# Editing a minibinder against Nucleolar protein 10

The binder covers a broad surface of Nucleolar protein 10, built mostly from strands and loops, where aromatic and aliphatic side chains lie among charged ones. It is an 87-residue minibinder with four helices and long loops.

Target sequence: MQVSSLNEVKIYSLSAGRSLPEWLSDRKKRALQKKDVDIRRRIELIQDFEMPTVSTKIKVSRDGQYIMAVGTYKPRIRCYDTYQLSQKFERCLDSEVVTFEILSDDYSKIVFLQCDRYVEFHSQHGHYYRTRIPKFGRDFSYHYPSCDLYFVGASSEVYRLNLEQGRFLNSLQTDASENNVCDINPVHYLFATGTAEGKVECWDPRTRNRVGLLDCALSSVTADTEVDCLPSISALKFDGALNMAVGTSTGQVLLYDLRSSNPLIVKDHQYGLPIKSIQFQHQLDLIISADSRIIKMWNKDTGKIFTSMEPEYDINDVCLYPNSGMLPVFMSYLIQKGKKRTLSFPDKSEHTF

Starting binder: GFSLDDILRLIRDDDYDYNEEAVDYDDLDEEEQERQRRPMRAFVRHLRNDPSWRFGRELRRYLRDFDDDDEDDLERLLDQFRPFRFR

All structures and all gains or losses in binding are computed, and none has been checked by measurement. Each design is built on the running best and compared with it. Edited residues always belong to the binder, and the residues they contact belong to the target.

## Design 1: V23→D + R37→L

V23, in a loop, pairs its backbone with target F168 and packs against L169 and N170. R37, on helix 2, lies along target Q165 to R167. The design comes out behind in the prediction and has no reliable pose. Placing a charge beside L169 may be costly, but either edit could be responsible.

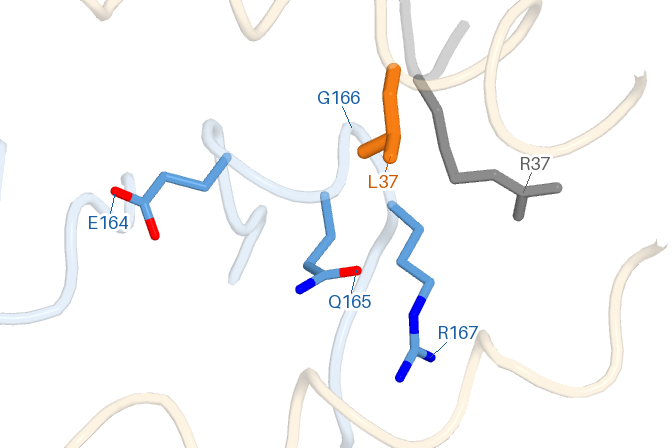
R37→L near target E164 to R167, with the old side chain gray, the new one orange and the target blue. Only one of the repeated predictions is pictured each time, with dashes for its possible hydrogen bonds; the text goes by what most predictions agree on, which may be fewer bonds.

## Design 2: F43→I + R85→F + R87→Y

F43, on helix 2, nestles among target K109, V111, F121 and Y128. In the tail, R85 touches H282 and R87 has no lasting partner. The modelled interface deteriorates sharply, leaving the binder's placement uncertain. Isoleucine may be too small to fill the space the ring occupied.

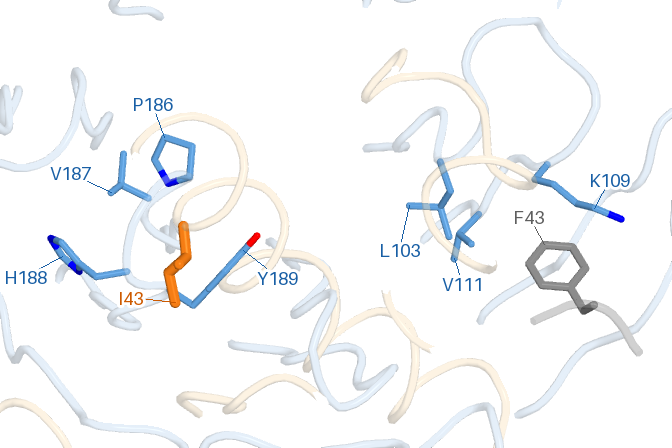
F43→I superposed on the earlier pose, with target L103, K109 and V111.

## Design 3: G1→A + L10→H

G1 only grazes target L258 to S260, while L10, on helix 1, rests on H188 and L190. The prediction is essentially unchanged, so the starting binder stays. A1 meets R259 and S260, and H10 keeps L190 while trading H188 for D204. This partly polar site seems to tolerate histidine.

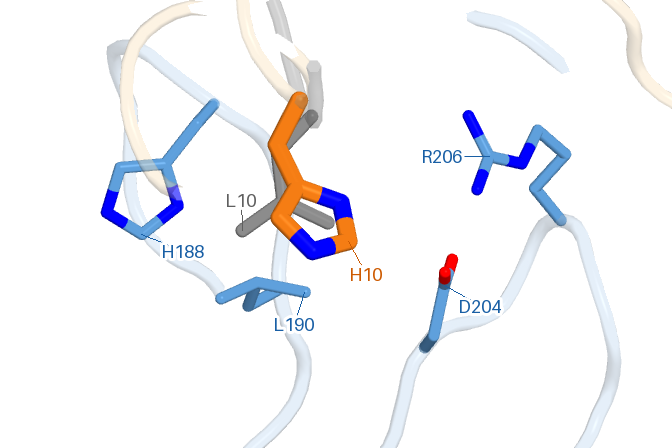
L10→H with target H188, L190, D204 and R206.

## Design 4: I7→F + Y18→T + W53→F

I7, on helix 1, touches target H188. Loop residue Y18 hydrogen-bonds to the backbone of P145 and S146, and W53, on helix 3, lies against R62 and Y144. The design draws level in the prediction and is set aside. F7 reaches further, to L242, L258 and R259, F53 sits on Y144 and P145, and T18 loses the tyrosine's bonds. Gains and losses may cancel.

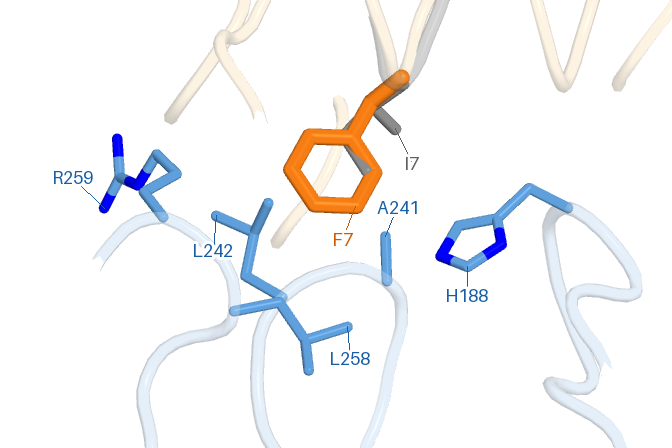
I7→F with target H188, L242, L258 and R259.

## Design 5: L4→A + F43→L + F84→I

L4, on helix 1, leans on target R259, F43 fills its site beside F121 and Y128, and tail residue F84 has no persistent contact. The modelled interaction gets much weaker, and no dependable pose emerges. Suspicion again falls on the lost ring at 43, since leucine is hydrophobic but lacks its broad, flat face.

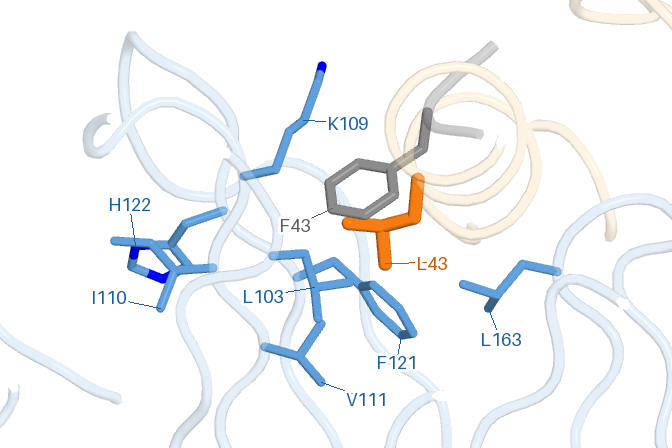
F43→L superposed on the earlier pose, with target K109, V111 and F121.

## Design 6: R37→Q + A42→V + E75→D

R37 lies close to the like charge of target R167, A42 on the same helix brushes Y128, and E75, on helix 4, forms a salt bridge with R259. The modelled interaction holds steady, and the edits are not kept. Q37 preserves the packing without the repulsion, V42 remains peripheral, and D75 retains the bridge. Arginine therefore looks dispensable at 37.

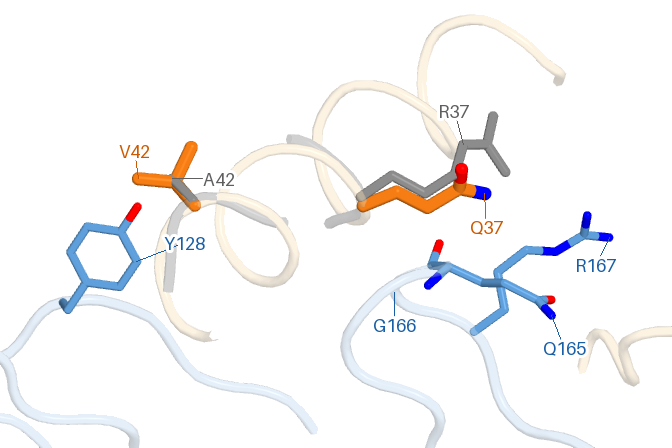
R37→Q + A42→V with target Y128 and Q165 to R167.

## Design 7: V23→T + F43→L + F81→R

V23 lies along target F168 to N170, F43 sits against V111 and F121, and F81, on helix 4, covers V187. This design comes out far behind in the prediction, without a trustworthy pose. It shares F43→L with design 5, strengthening the case for the ring, although the other edits also make hydrophobic contacts polar.

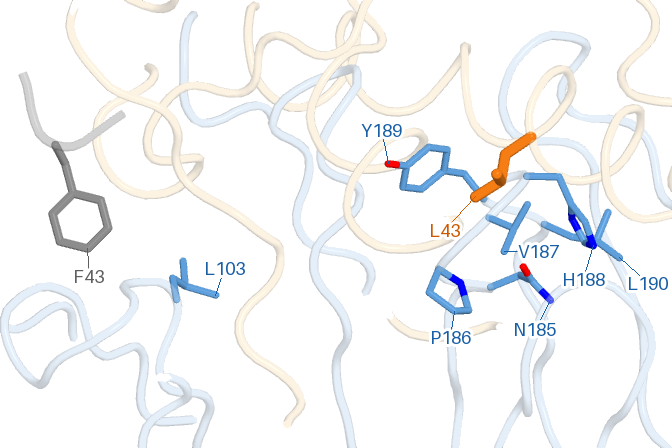
F43→L superposed on the earlier pose, with target L103 and N185 to L190.

## Design 8: W53→M + L78→V + R85→T

W53 contacts target R62 and Y144, L78 on helix 4 touches A241, and R85 meets H282. The modelled interface deteriorates badly, and the pose becomes uncertain. Phenylalanine was tolerated at 53, so the site may need a ring that flexible methionine cannot replace. The shorter side chains at 78 and 85 could also contribute.

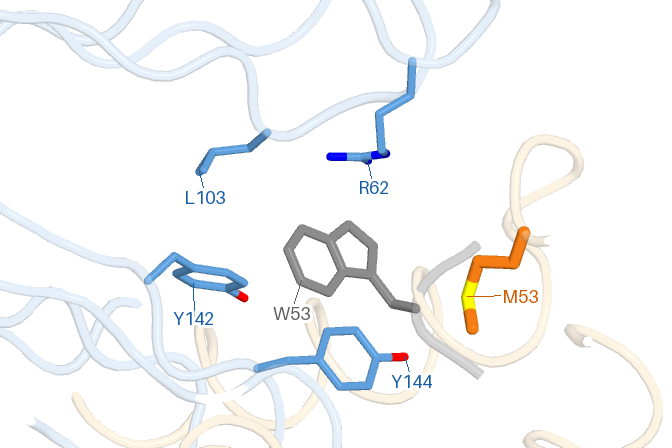
W53→M superposed on the earlier pose, with target R62, L103, Y142 and Y144.

## Design 9: L4→F + N19→E + W53→Y

L4 touches target R259, loop residue N19 has no regular partner, and W53 rests on R62 and Y144. The design comes out ahead in the prediction and becomes the running best. Y53 keeps Y144 and adds hydrogen bonds to R62 and the backbone of L103, while F4 and E19 make no steady contact. A ring with a polar tip is the likeliest source of the gain, though it is not tested alone.

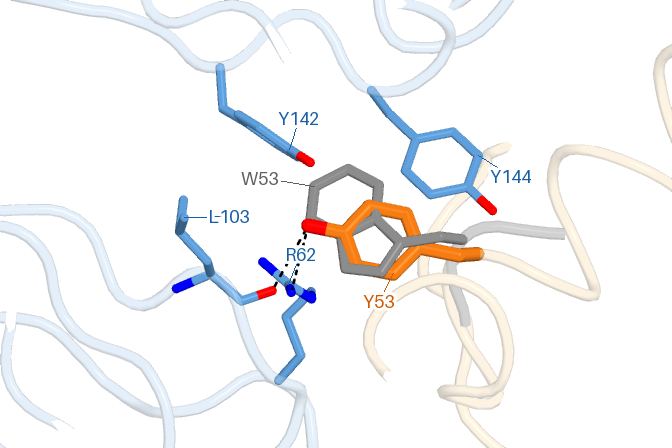
W53→Y with target R62, L103, Y142 and Y144.

## Design 10: Y16→L + L47→A + F84→R

Loop residue Y16 lies among target H143, P145, P205 and R206. L47, on helix 2, packs against L103, S104, K109 and Y142, and F84 now touches P186. The modelled interaction gets weaker, with no reliable pose. Shrinking 16 and 47 probably leaves gaps at well-packed sites.

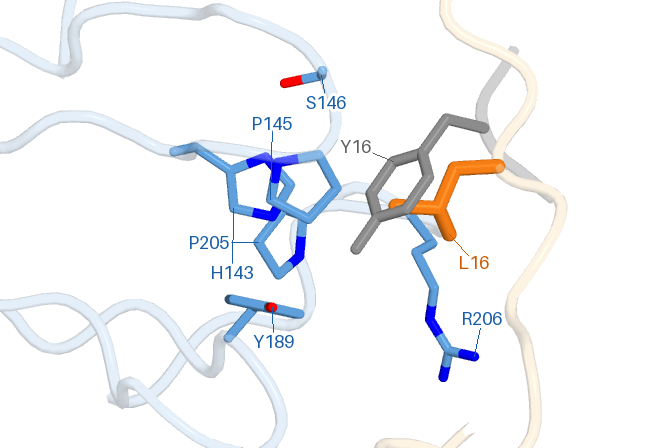
Y16→L with target H143, P145, P205 and R206.

## Design 11: V23→P + F55→Y

V23 shares backbone hydrogen bonding with target F168, whereas F55, on helix 3, has no stable target contact. The prediction puts this design far behind and cannot place it confidently. Proline has no backbone NH and restricts the chain's shape, so it plausibly disrupts the pairing with F168.

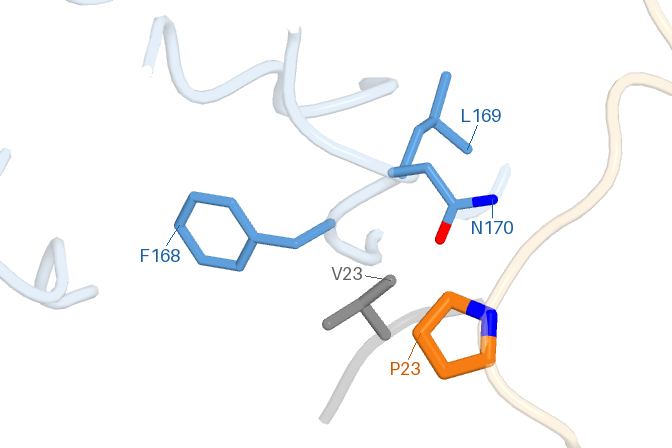
V23→P with target F168, L169 and N170.

## Design 12: Y16→Q + Q36→L

Y16 packs between target prolines P145 and P205. Q36, on helix 2, touches Y129 and hydrogen-bonds to the backbone of G166. The modelled interaction gets much weaker and the pose is unresolved. Glutamine offers the prolines no aromatic face, and leucine cannot make the side-chain hydrogen bond, so both edits may hurt.

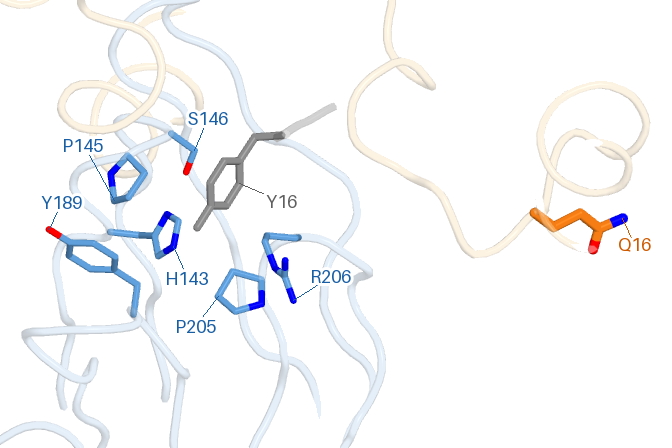
Y16→Q superposed on the earlier pose, with target H143, P145, P205 and R206.

## Design 13: F2→E + D13→E + F84→N

Near the N-terminus, F2 sits among target L190, C202, V211 and L258. Loop residue D13 forms a salt bridge with R206, and F84 touches P186. The modelled interface deteriorates, and no convincing pose remains. A carboxylate in the hydrophobic site of F2 is the most likely cause, as D13→E at least preserves its charge.

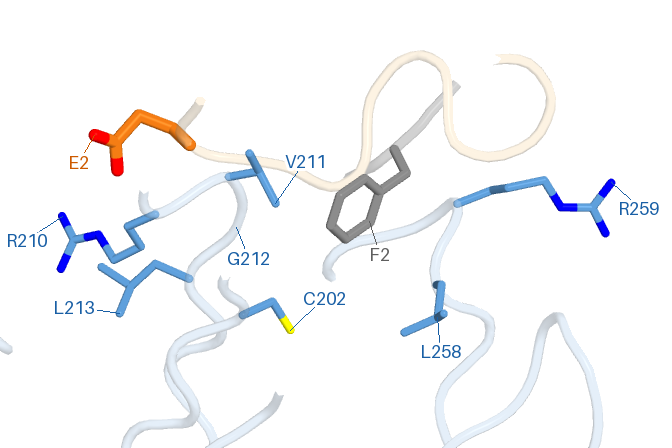
F2→E superposed on the earlier pose, with target C202, V211 and L258.

## Design 14: R9→D + P39→F + P83→D

R9, on helix 1, bonds through its backbone to target R206. P39, within helix 2, contacts Y128 and Y129, and P83, in the tail, touches P186 and V187. The modelled interaction gets much stronger, making this the running best. D9 adds a salt bridge to R206, F39 packs against F121 and Y129, and D83 moves to H282. Complementary charge, aromatic packing and removing a proline from a helix could all help, but their shares cannot be separated.

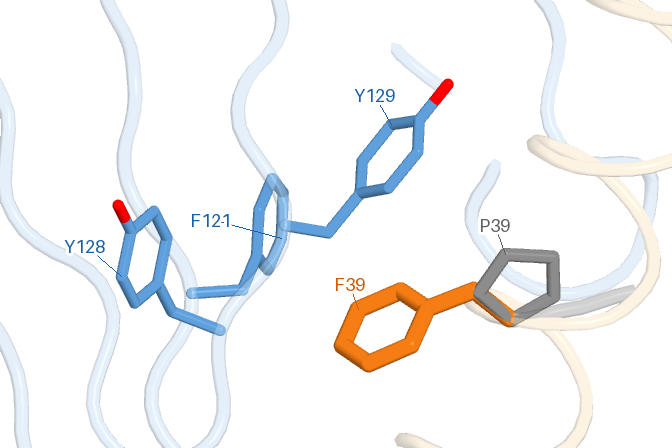
P39→F with target F121, Y128 and Y129.

## Design 15: Y16→E + Q33→D + D83→Y

Y16 is surrounded by target H143, P145, S146, P205 and R206. Q33, on helix 2, skims G166 and R167, and D83 touches H282. The design comes out behind in the prediction. D33 gains a salt bridge to R167 and Y83 stays on H282, but E16 has no steady contact. The lost tyrosine packing apparently outweighs the new charge pair, consistent with the other replacements at 16.

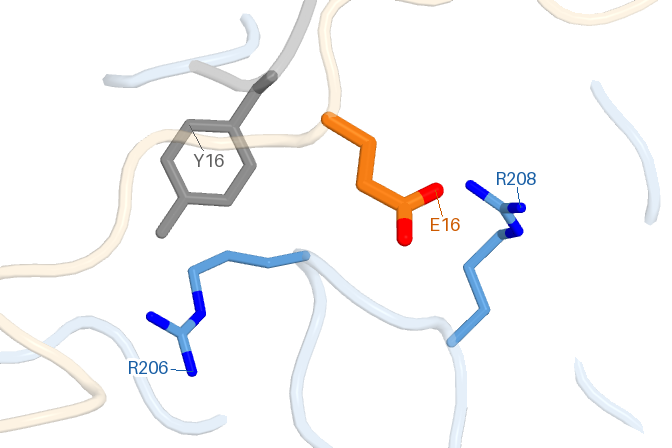
Y16→E, with the old binder superposed on the new pose, near target R206 and R208.

## Design 16: F39→I + D50→N

F39 rests on target F121 and Y129. Loop residue D50 packs against S104 and D105 and bonds to the D105 backbone, despite their like charges. The modelled interface deteriorates severely, with no credible pose. Isoleucine loses the aromatic packing and suits a helix less well. Neutralizing D50 might be expected to help, so its effect remains unclear.

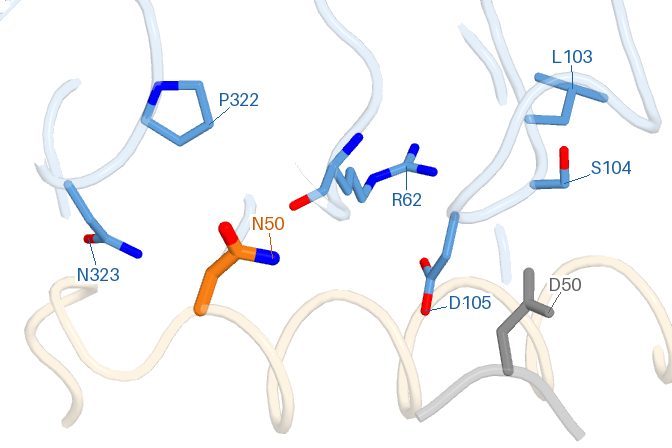
D50→N superposed on the earlier pose, with target R62, S104 and D105.

## Design 17: D26→N + F84→L

Loop residue D26 forms a salt bridge with target R132, while F84 now has no consistent contact. The modelled interface improves, and both edits are carried forward. N26 stays against R132 and hydrogen-bonds to its backbone and to T131, while L84 still lacks a partner. An amide can both donate and accept hydrogen bonds, which may suit this strand better than a charge. Binder R41 also gains a salt bridge to target E164.

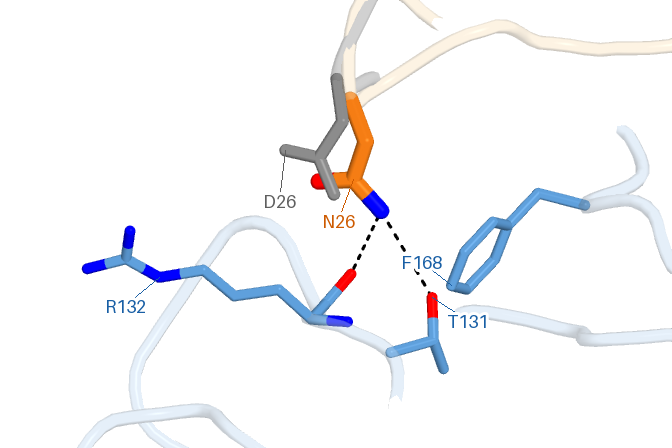
D26→N with target T131, R132 and F168.

## The resulting binder

Design 17 is the overall best, far ahead of the start in the prediction and with a confidently modelled interface. It carries L4→F + R9→D + N19→E + D26→N + P39→F + W53→Y + P83→D + F84→L.

Final binder: GFSFDDILDLIRDDDYDYEEEAVDYNDLDEEEQERQRRFMRAFVRHLRNDPSYRFGRELRRYLRDFDDDDEDDLERLLDQFRDLRFR

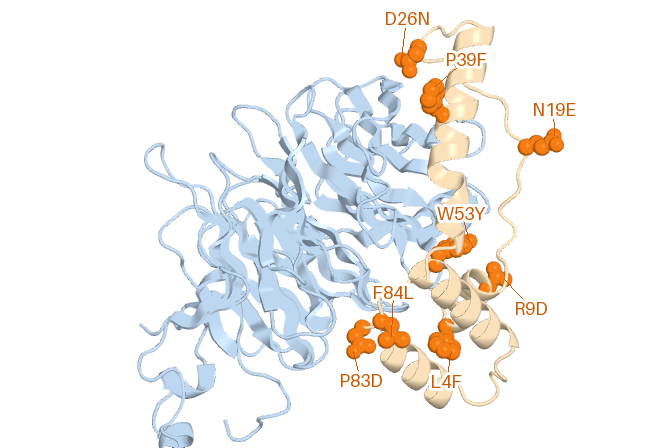
The final complex, with the target pale blue, the binder pale orange and side chains that differ from the start as orange spheres.

## What this target wants

The predictions favor aromatic side chains at several separate sites: F43 against target V111 and F121, F39 against Y128 and Y129, Y16 between P145 and P205, and Y53 against Y144. They also favor keeping hydrophobic F2 by target L190 and L258, L47 by L103, and V23 with its backbone paired to F168.

Around these anchors, the favored designs place acidic D9 and D13 near target R206, and amides N26 and Q36 near T131. The hydrogen bonds of Y53 and the salt bridge of D9 do not persist in the final model, so those details are less certain.

The predictions disfavor non-aromatic replacements at 16, 39, 43 and 53, a charge at 2, and proline or polar residues at 23. Because edits always come in groups, these preferences are inferences, best supported at 16 and 43, where every replacement accompanies a predicted loss.